# A minibinder against a type I restriction-modification specificity protein

The surface covered by this binder joined a set of target helices to the neighboring loops, including the very start of the chain. It offered hydrophobic patches of isoleucine, leucine and proline, bordered by charged side chains. The target was a bacterial protein containing a type I restriction-modification DNA specificity domain, and the binder was a helical miniprotein of 83 residues. All structures and binding effects described here were predicted by computer, and none was measured.

Target sequence: MTPSLCYLSMLYVSLITYVKIQARANKKYWGGSIPWISARYFTDEHTIKGSEPITEEGLNNSSSKIAPKNSTILITRVSVGKFAIADKDYAINQDLTALVLKKSNINNQYLWLISEIVAERIQKNATGIGVVGVTRDFVIKQEIPLPDLETQTQIVAQIEKEQALVNANKELITLFEQKIKDKIASVWGEDSTAKEEIPA

Starting binder sequence: SLKEKIEKAIKYLKFYAREAEKKGYKKEAKALKELIKKLENFKGSYKELIEEVKEFLKKLLKNGNKSVYIEVLIVLIKLESAN

Predicted starting complex, target first:
Amino acid sequence: MTPSLCYLSMLYVSLITYVKIQARANKKYWGGSIPWISARYFTDEHTIKGSEPITEEGLNNSSSKIAPKNSTILITRVSVGKFAIADKDYAINQDLTALVLKKSNINNQYLWLISEIVAERIQKNATGIGVVGVTRDFVIKQEIPLPDLETQTQIVAQIEKEQALVNANKELITLFEQKIKDKIASVWGEDSTAKEEIPA
Amino acid sequence: SLKEKIEKAIKYLKFYAREAEKKGYKKEAKALKELIKKLENFKGSYKELIEEVKEFLKKLLKNGNKSVYIEVLIVLIKLESAN
């Protein structure tokens, strides 16, 4: 039997989104109900916080594409190497690229894991004089392991387990360091307020 | 059989190593080749094999080698679930 060693070429929604400089002044393109984003709305927690609303007319008179809810949105120009998972539909600008999967054969948490890998590859391979970035062709050519859904679920569960163990160990180390500091302070009769550091 | 499981695991890892080399991911390819060598020379029980792969996964996670970690984890899952 062929193993689950296959990989998926990224499905890719190429998005070029901007409102022309003259269209910035055109009030009928702005406002409304369609959230438009650029890289500035990305957080370090891989979420999107805020947006600038545009109208249907703004969307239709631009090269804008909609990145659907749950897609991975990558920064592919300028501030490369970040990603976010869309919590709703967004119109996106030209510095962003959305990965939209053709089929629902990918667990969303597994998609999160591979998005991190793709973002790292973008950061390592970004080039350019003037505008740093990667091509959309580079993004489309990325290949990731795509095992069956059961295996994806097991991968997610194992990584969550390992992260929980790491977090618990950090808490235990912090507790022991505080107990050592308390013991030292009690032996010397000093009121210690020294800041605690995590050992390397 | 255990020998067949090891051979299949090596096939998966060699595929991932070749893909990493093609894309210029030298750190990733080196890590995969290290594990391949360990499996090719492995002498021991199924339990010892599983533990060896689990220890290698812990090293990968500590070194921040996430893409290789996922690939090796897929191999571990297949080793544990094979009929």

Each trial made a substitution in the reference, meaning the best binder so far, which at first was the starting design.

## Helix 4 and its surroundings

Trial 1 was L73W. In the binder's helix 4, Leu73 rested against the target's Ile155 and Gln158. Predicted affinity fell relative to the reference. The variant had no reliable docked position, probably because the large indole ring needed more room than the facing helix allowed.

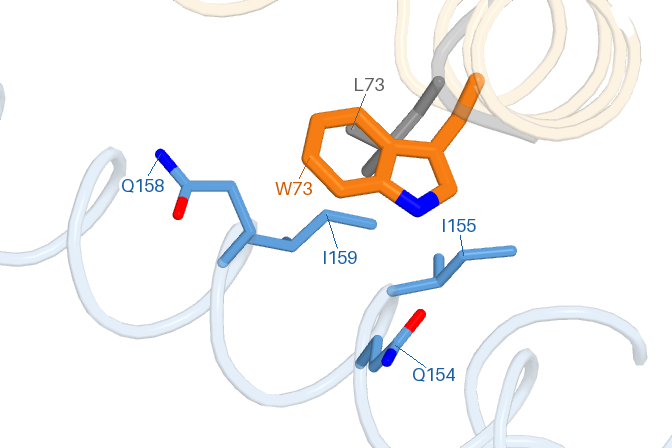
L73W is shown near target Gln154, Ile155, Gln158 and Ile159, with the old side chain gray, the new one orange and target residues blue. These views use one predicted model apiece and draw its polar contacts as dashes; the text goes by what most predictions agree on, which may be fewer bonds.

Trial 2, I70W, replaced a helix 4 residue that lightly brushed the target's Tyr110, Leu113, Ile117 and Pro145. The prediction was that binding went down, and the complex became uncertain. Light contact need not mean spare room: this hydrophobic patch may have been too confined for tryptophan.

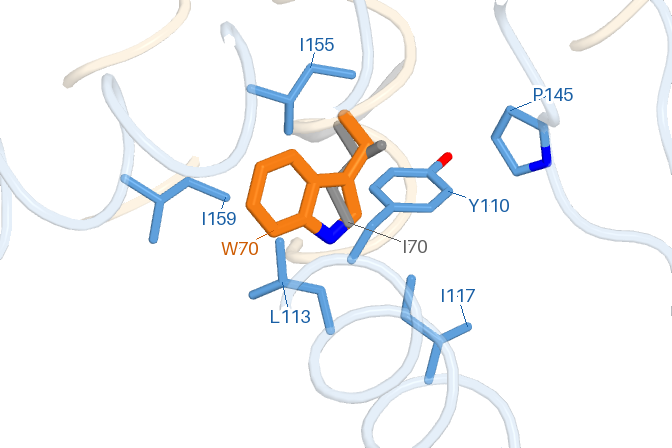
I70W is overlaid on the reference pose among target Tyr110, Leu113, Ile117, Pro145, Ile155 and Ile159.

Next door, Glu71 only grazed the target's Pro145, and trial 3 made it E71V. This weakened predicted affinity and left the binder's placement in doubt. So faint a contact explained little, although valine's poor fit in helices might have contributed.

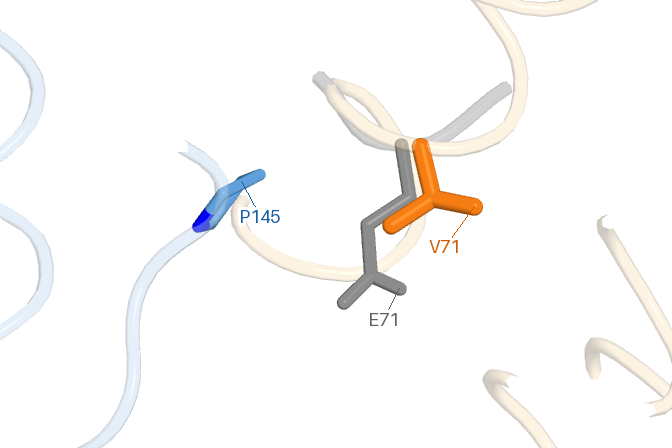
E71V is shown beside target Pro145.

Trial 4 moved to helix 2 with E28Y, where Glu28 had a marginal contact with the target's Lys124. The variant was predicted to be the weaker binder, with no dependable binding mode. The contacts gave no clear reason.

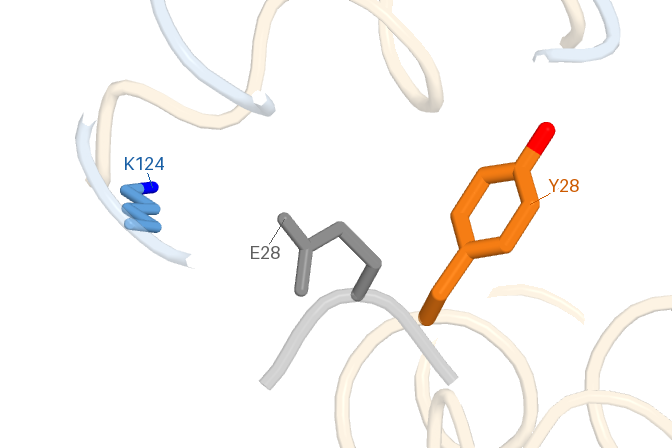
E28Y is shown near target Lys124.

Trial 5, K66E, reversed a charge in helix 4, where Lys66 lay against the target's Glu116 and formed a salt bridge with it. The computed effect on binding was a reduction, and no convincing complex emerged. Losing the positive partner of an acidic patch was the likely cost, perhaps compounded by repulsion.

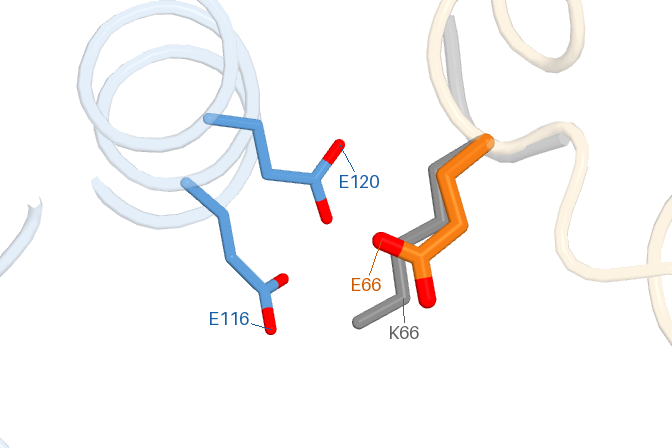
K66E is overlaid on the reference pose near target Glu116 and Glu120.

Trial 6 tried L73I, again at the leucine touching the target's Ile155 and Gln158. Modelled affinity dropped below that of the reference, and the docking was unreliable. Isoleucine matches leucine in size but branches nearer the backbone, so it may have crowded a tight spot between the helices.

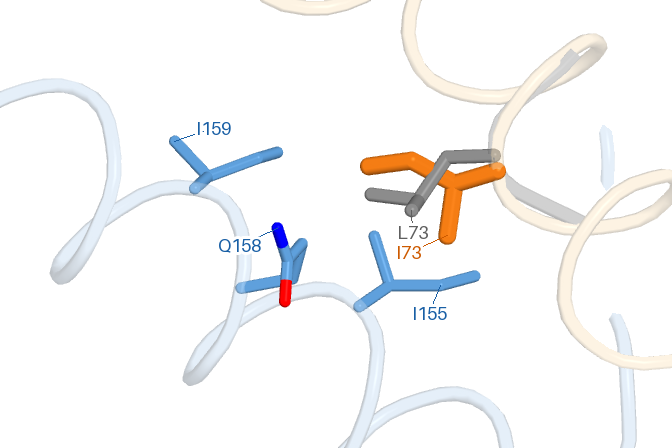
L73I is shown opposite target Ile155, Gln158 and Ile159.

## The rim of the site

Trial 7 was Y25D. From a binder loop, Tyr25 leaned on the target's Arg121 and hydrogen-bonded to its Gln142. Predicted binding was down, with no settled arrangement of the chains. Aspartate can pair with arginine, but it presumably lacked the reach and broad face of tyrosine.

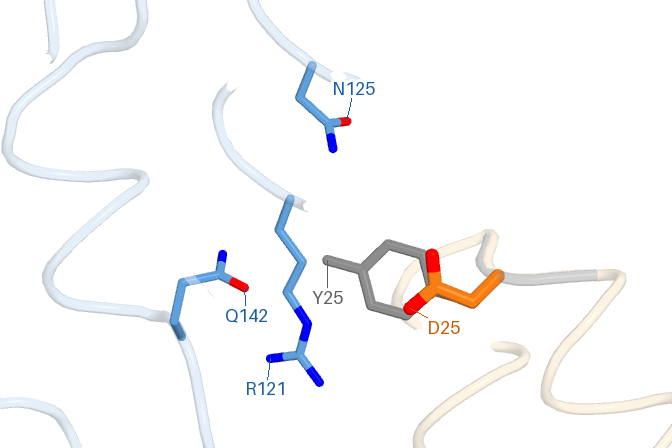
Y25D is overlaid on the reference pose near target Arg121, Asn125 and Gln142.

In trial 8, F15M changed a helix 1 residue that covered the target's Leu5 and Tyr7. It lowered computed affinity, and the binder could not be placed with confidence. Flexible methionine may have been a poor stand-in for a rigid ring against this loop.

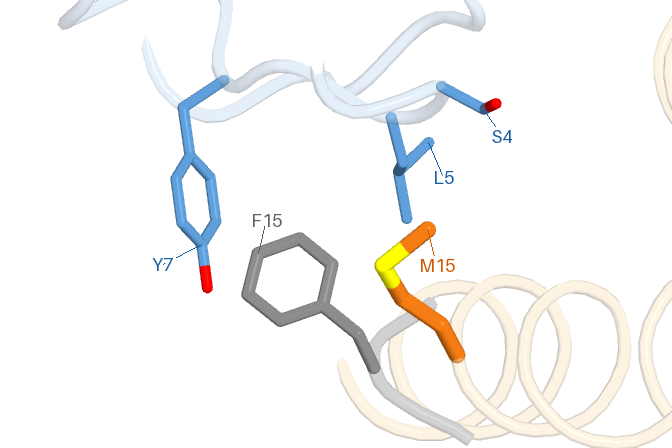
F15M is shown beside target Ser4, Leu5 and Tyr7.

Trial 9, Y25L, revisited the tyrosine that met the target's Arg121 and Gln142. This variant was expected to bind more weakly than the reference, and its pose was doubtful. With Y25D, it suggested that neither charge nor hydrophobicity alone could replace a ring carrying a hydroxyl.

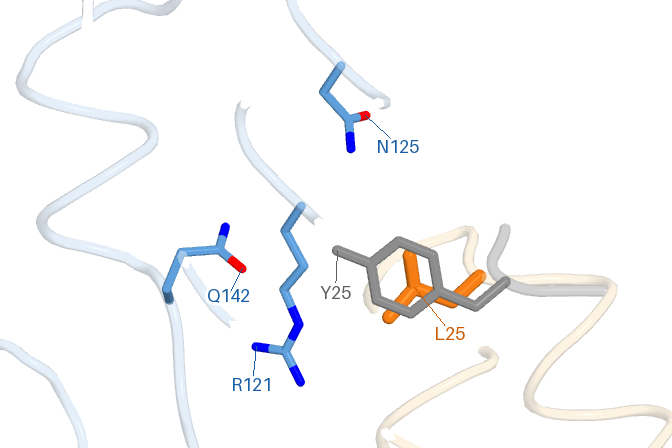
Y25L is shown near target Arg121, Asn125 and Gln142.

Trial 10 was K8E, at a helix 1 lysine with no consistent target contact. The predicted effect on binding was an improvement. Glu8 just reached the target's Met1, too faintly to explain the gain, although easing repulsion among the lysines of helix 1 was a possibility. K8E was carried forward in the new reference.

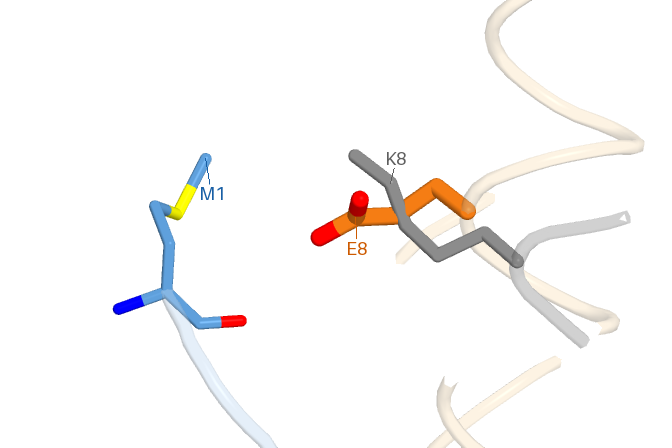
K8E is shown near target Met1.

Trial 11 made K66N. In this reference, the binder's Lys66 rested on the target's Glu116 and formed salt bridges to both Glu116 and Glu120. Predicted affinity fell sharply, and no trustworthy complex remained. Since neutral asparagine also fared poorly, repulsion alone was unlikely to explain K66E. The site seemed to need lysine's length, its positive charge, or both.

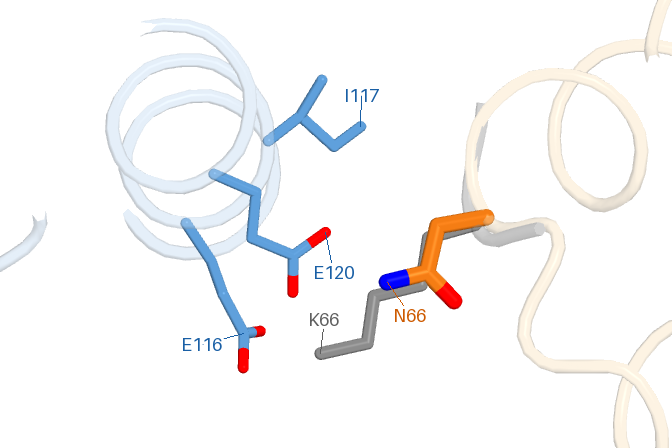
K66N is overlaid on the reference pose near target Glu116, Ile117 and Glu120.

Trial 12, Y12F, removed a hydroxyl from helix 1. Tyr12 had touched the target's Pro3 and hydrogen-bonded to the backbone of its Met1. Computed binding was essentially flat. Phe12 lay along the target's Met1, Thr2 and Pro3, suggesting that ring contact could make up for the hydrogen bond. The reference kept tyrosine.

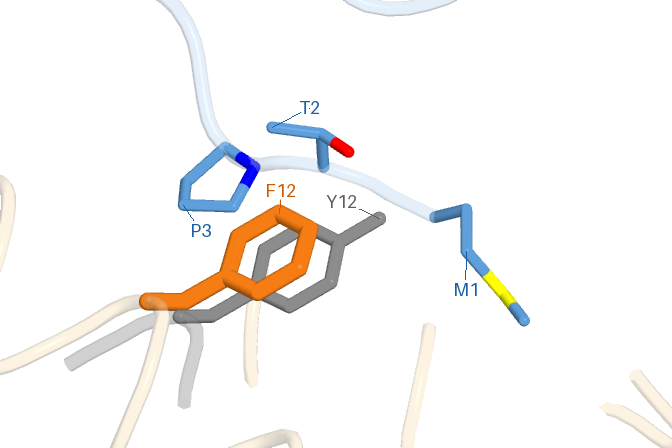
Y12F is shown against target Met1, Thr2 and Pro3.

Trial 13 was K23E, at the end of helix 1, where Lys23 lay against the target's Glu143 in a salt bridge. It greatly weakened predicted affinity. Glu23 made no lasting target contact, and a new contact between the binder's Phe15 and the target's Thr2 did not compensate. With the binder's Glu19 also near Glu143 in the starting design, the reversal probably left a cluster of acids without its counter-charge.

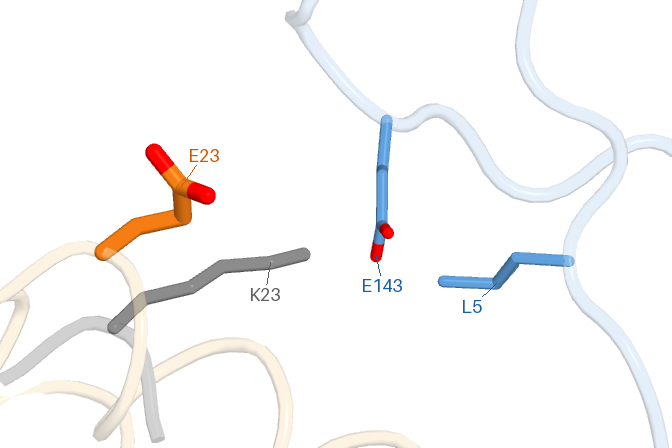
K23E is shown near target Leu5 and Glu143.

## The helical face and its margins

Trial 14, K58I, altered a helix 3 lysine that had no stable contact with the target. The variant was predicted to be neither stronger nor weaker. Ile58 likewise stayed clear, which probably explained the indifference, although a hydrogen bond appeared between the binder's Tyr69 and the target's Glu162. The substitution was not kept.

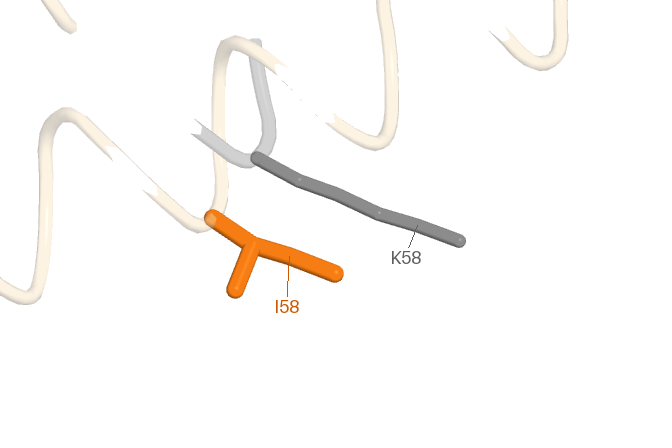
K58I is shown with no target residue close enough to be drawn.

Trial 15 made L73A, at the leucine facing the target's Ile155 and Gln158. Judged against the reference, the modelled effect on binding was an improvement. Ala73 touched the target's Ile159, while the binder's Lys54 and Leu57 reached the target's Glu162.

There were costs as well. The binder's Lys54 came near the like-charged target Lys161, and its Ser67 lost a hydrogen bond to target Arg121. Binder Ile74 and Ile77 left target Pro147 and Thr151, respectively. Together with L73W and L73I, this suggested that a small side chain, which also suits a helix, let the binder settle more comfortably. L73A joined K8E in the reference.

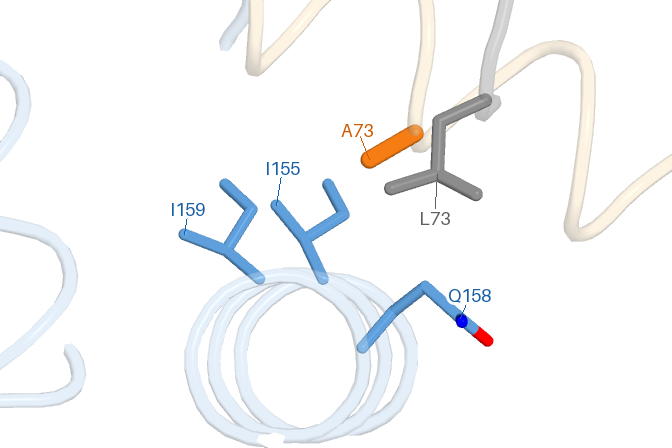
L73A is shown opposite target Ile155, Gln158 and Ile159.

Trial 16 was E28L, at a helix 2 glutamate that now had no persistent target contact. Predicted affinity dropped steeply, and the docking became unreliable. As with E28Y, direct contacts did not explain the result. Glutamate may have supported the binder's own fold or charge balance.

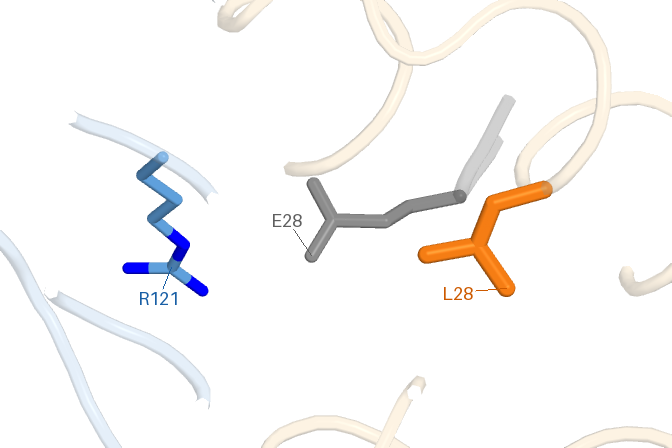
E28L is overlaid on the reference pose near target Arg121.

Trial 17 tried I70Y. By now the binder's Ile70 was nestled among the target's Tyr110, Leu113, Ile117, Pro145 and Ile155. Computed binding was far down, with no credible pose. Like I70W, this pointed to a pocket that suited a compact aliphatic group and had little room for a large aromatic ring.

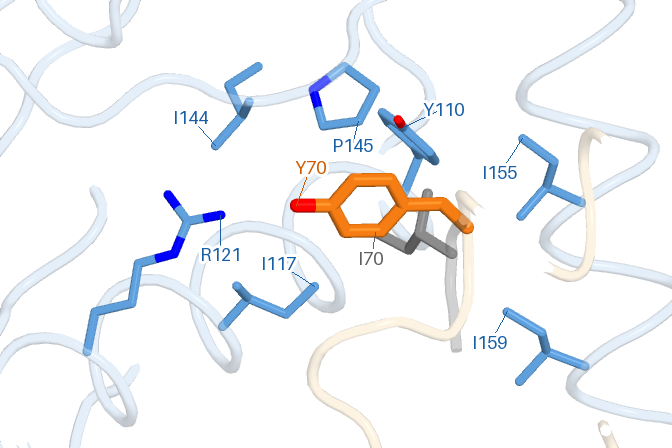
I70Y is shown among target Tyr110, Ile117, Arg121, Ile144, Pro145, Ile155 and Ile159.

Trial 18, S67L, changed a helix 4 serine that only skimmed the target's Ile117 and Glu120. It improved predicted affinity. Leu67 sat against the target's Ile117 and Pro145, apparently covering hydrophobic surface that serine had left open. Binder Ile74 and Ile77 regained target Pro147 and Thr151, while binder Lys54 and Leu57 withdrew from target Glu162, ending the close approach to target Lys161. S67L was kept.

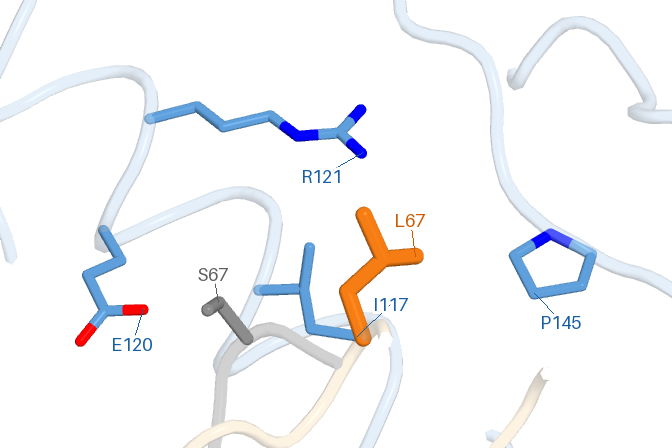
S67L is shown near target Ile117, Glu120, Arg121 and Pro145.

## The whole interface

The best design combined K8E+S67L+L73A. It was predicted to bind far better than the starting design, and its interface was modelled with confidence.

Final binder sequence: SLKEKIEEAIKYLKFYAREAEKKGYKKEAKALKELIKKLENFKGSYKELIEEVKEFLKKLLKNGNKLVYIEVAIVLIKLESAN

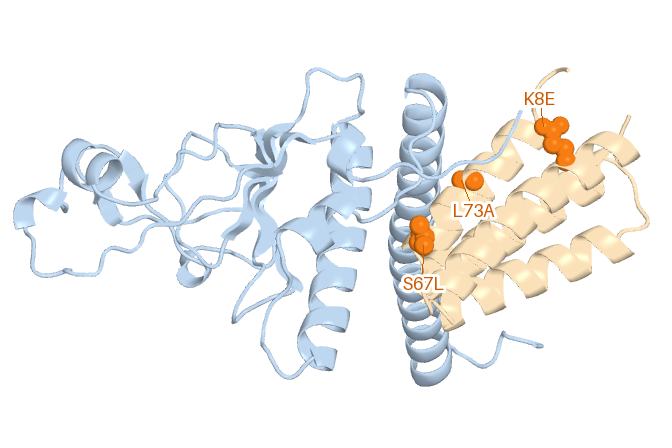
The final complex is shown with the target pale blue, the binder pale orange and the side chains that differ from the start as orange spheres.

The predictions favored a closely fitted hydrophobic helix 4 at the center of the interface. In the final design, binder Leu67 covered target Ile117 and Pro145, and binder Ile70 met target Tyr110, Leu113, Pro145 and Ile155. Position 73 did best with small alanine, which ended up against target Ile155. The binder's Tyr69, Ile74 and Ile77 extended this face but were never varied.

Around that center, the predictions favored aromatic rings on the target's N-terminal loop: tyrosine or phenylalanine at binder position 12, and phenylalanine at 15. They also favored binder Tyr25 against target Arg121, and lysines at binder positions 23 and 66, facing target Glu143 and Glu116. Glutamate was preferred at binder positions 8, 28 and 71, for reasons the contacts left unclear.

The changes to avoid, by the same predictions, were large aromatics at binder position 70, bulky side chains at 73, loss of the ring at 15 or 25, hydrophobic replacements at 28 or 71, and removal of the positive charges facing the target's acidic rim.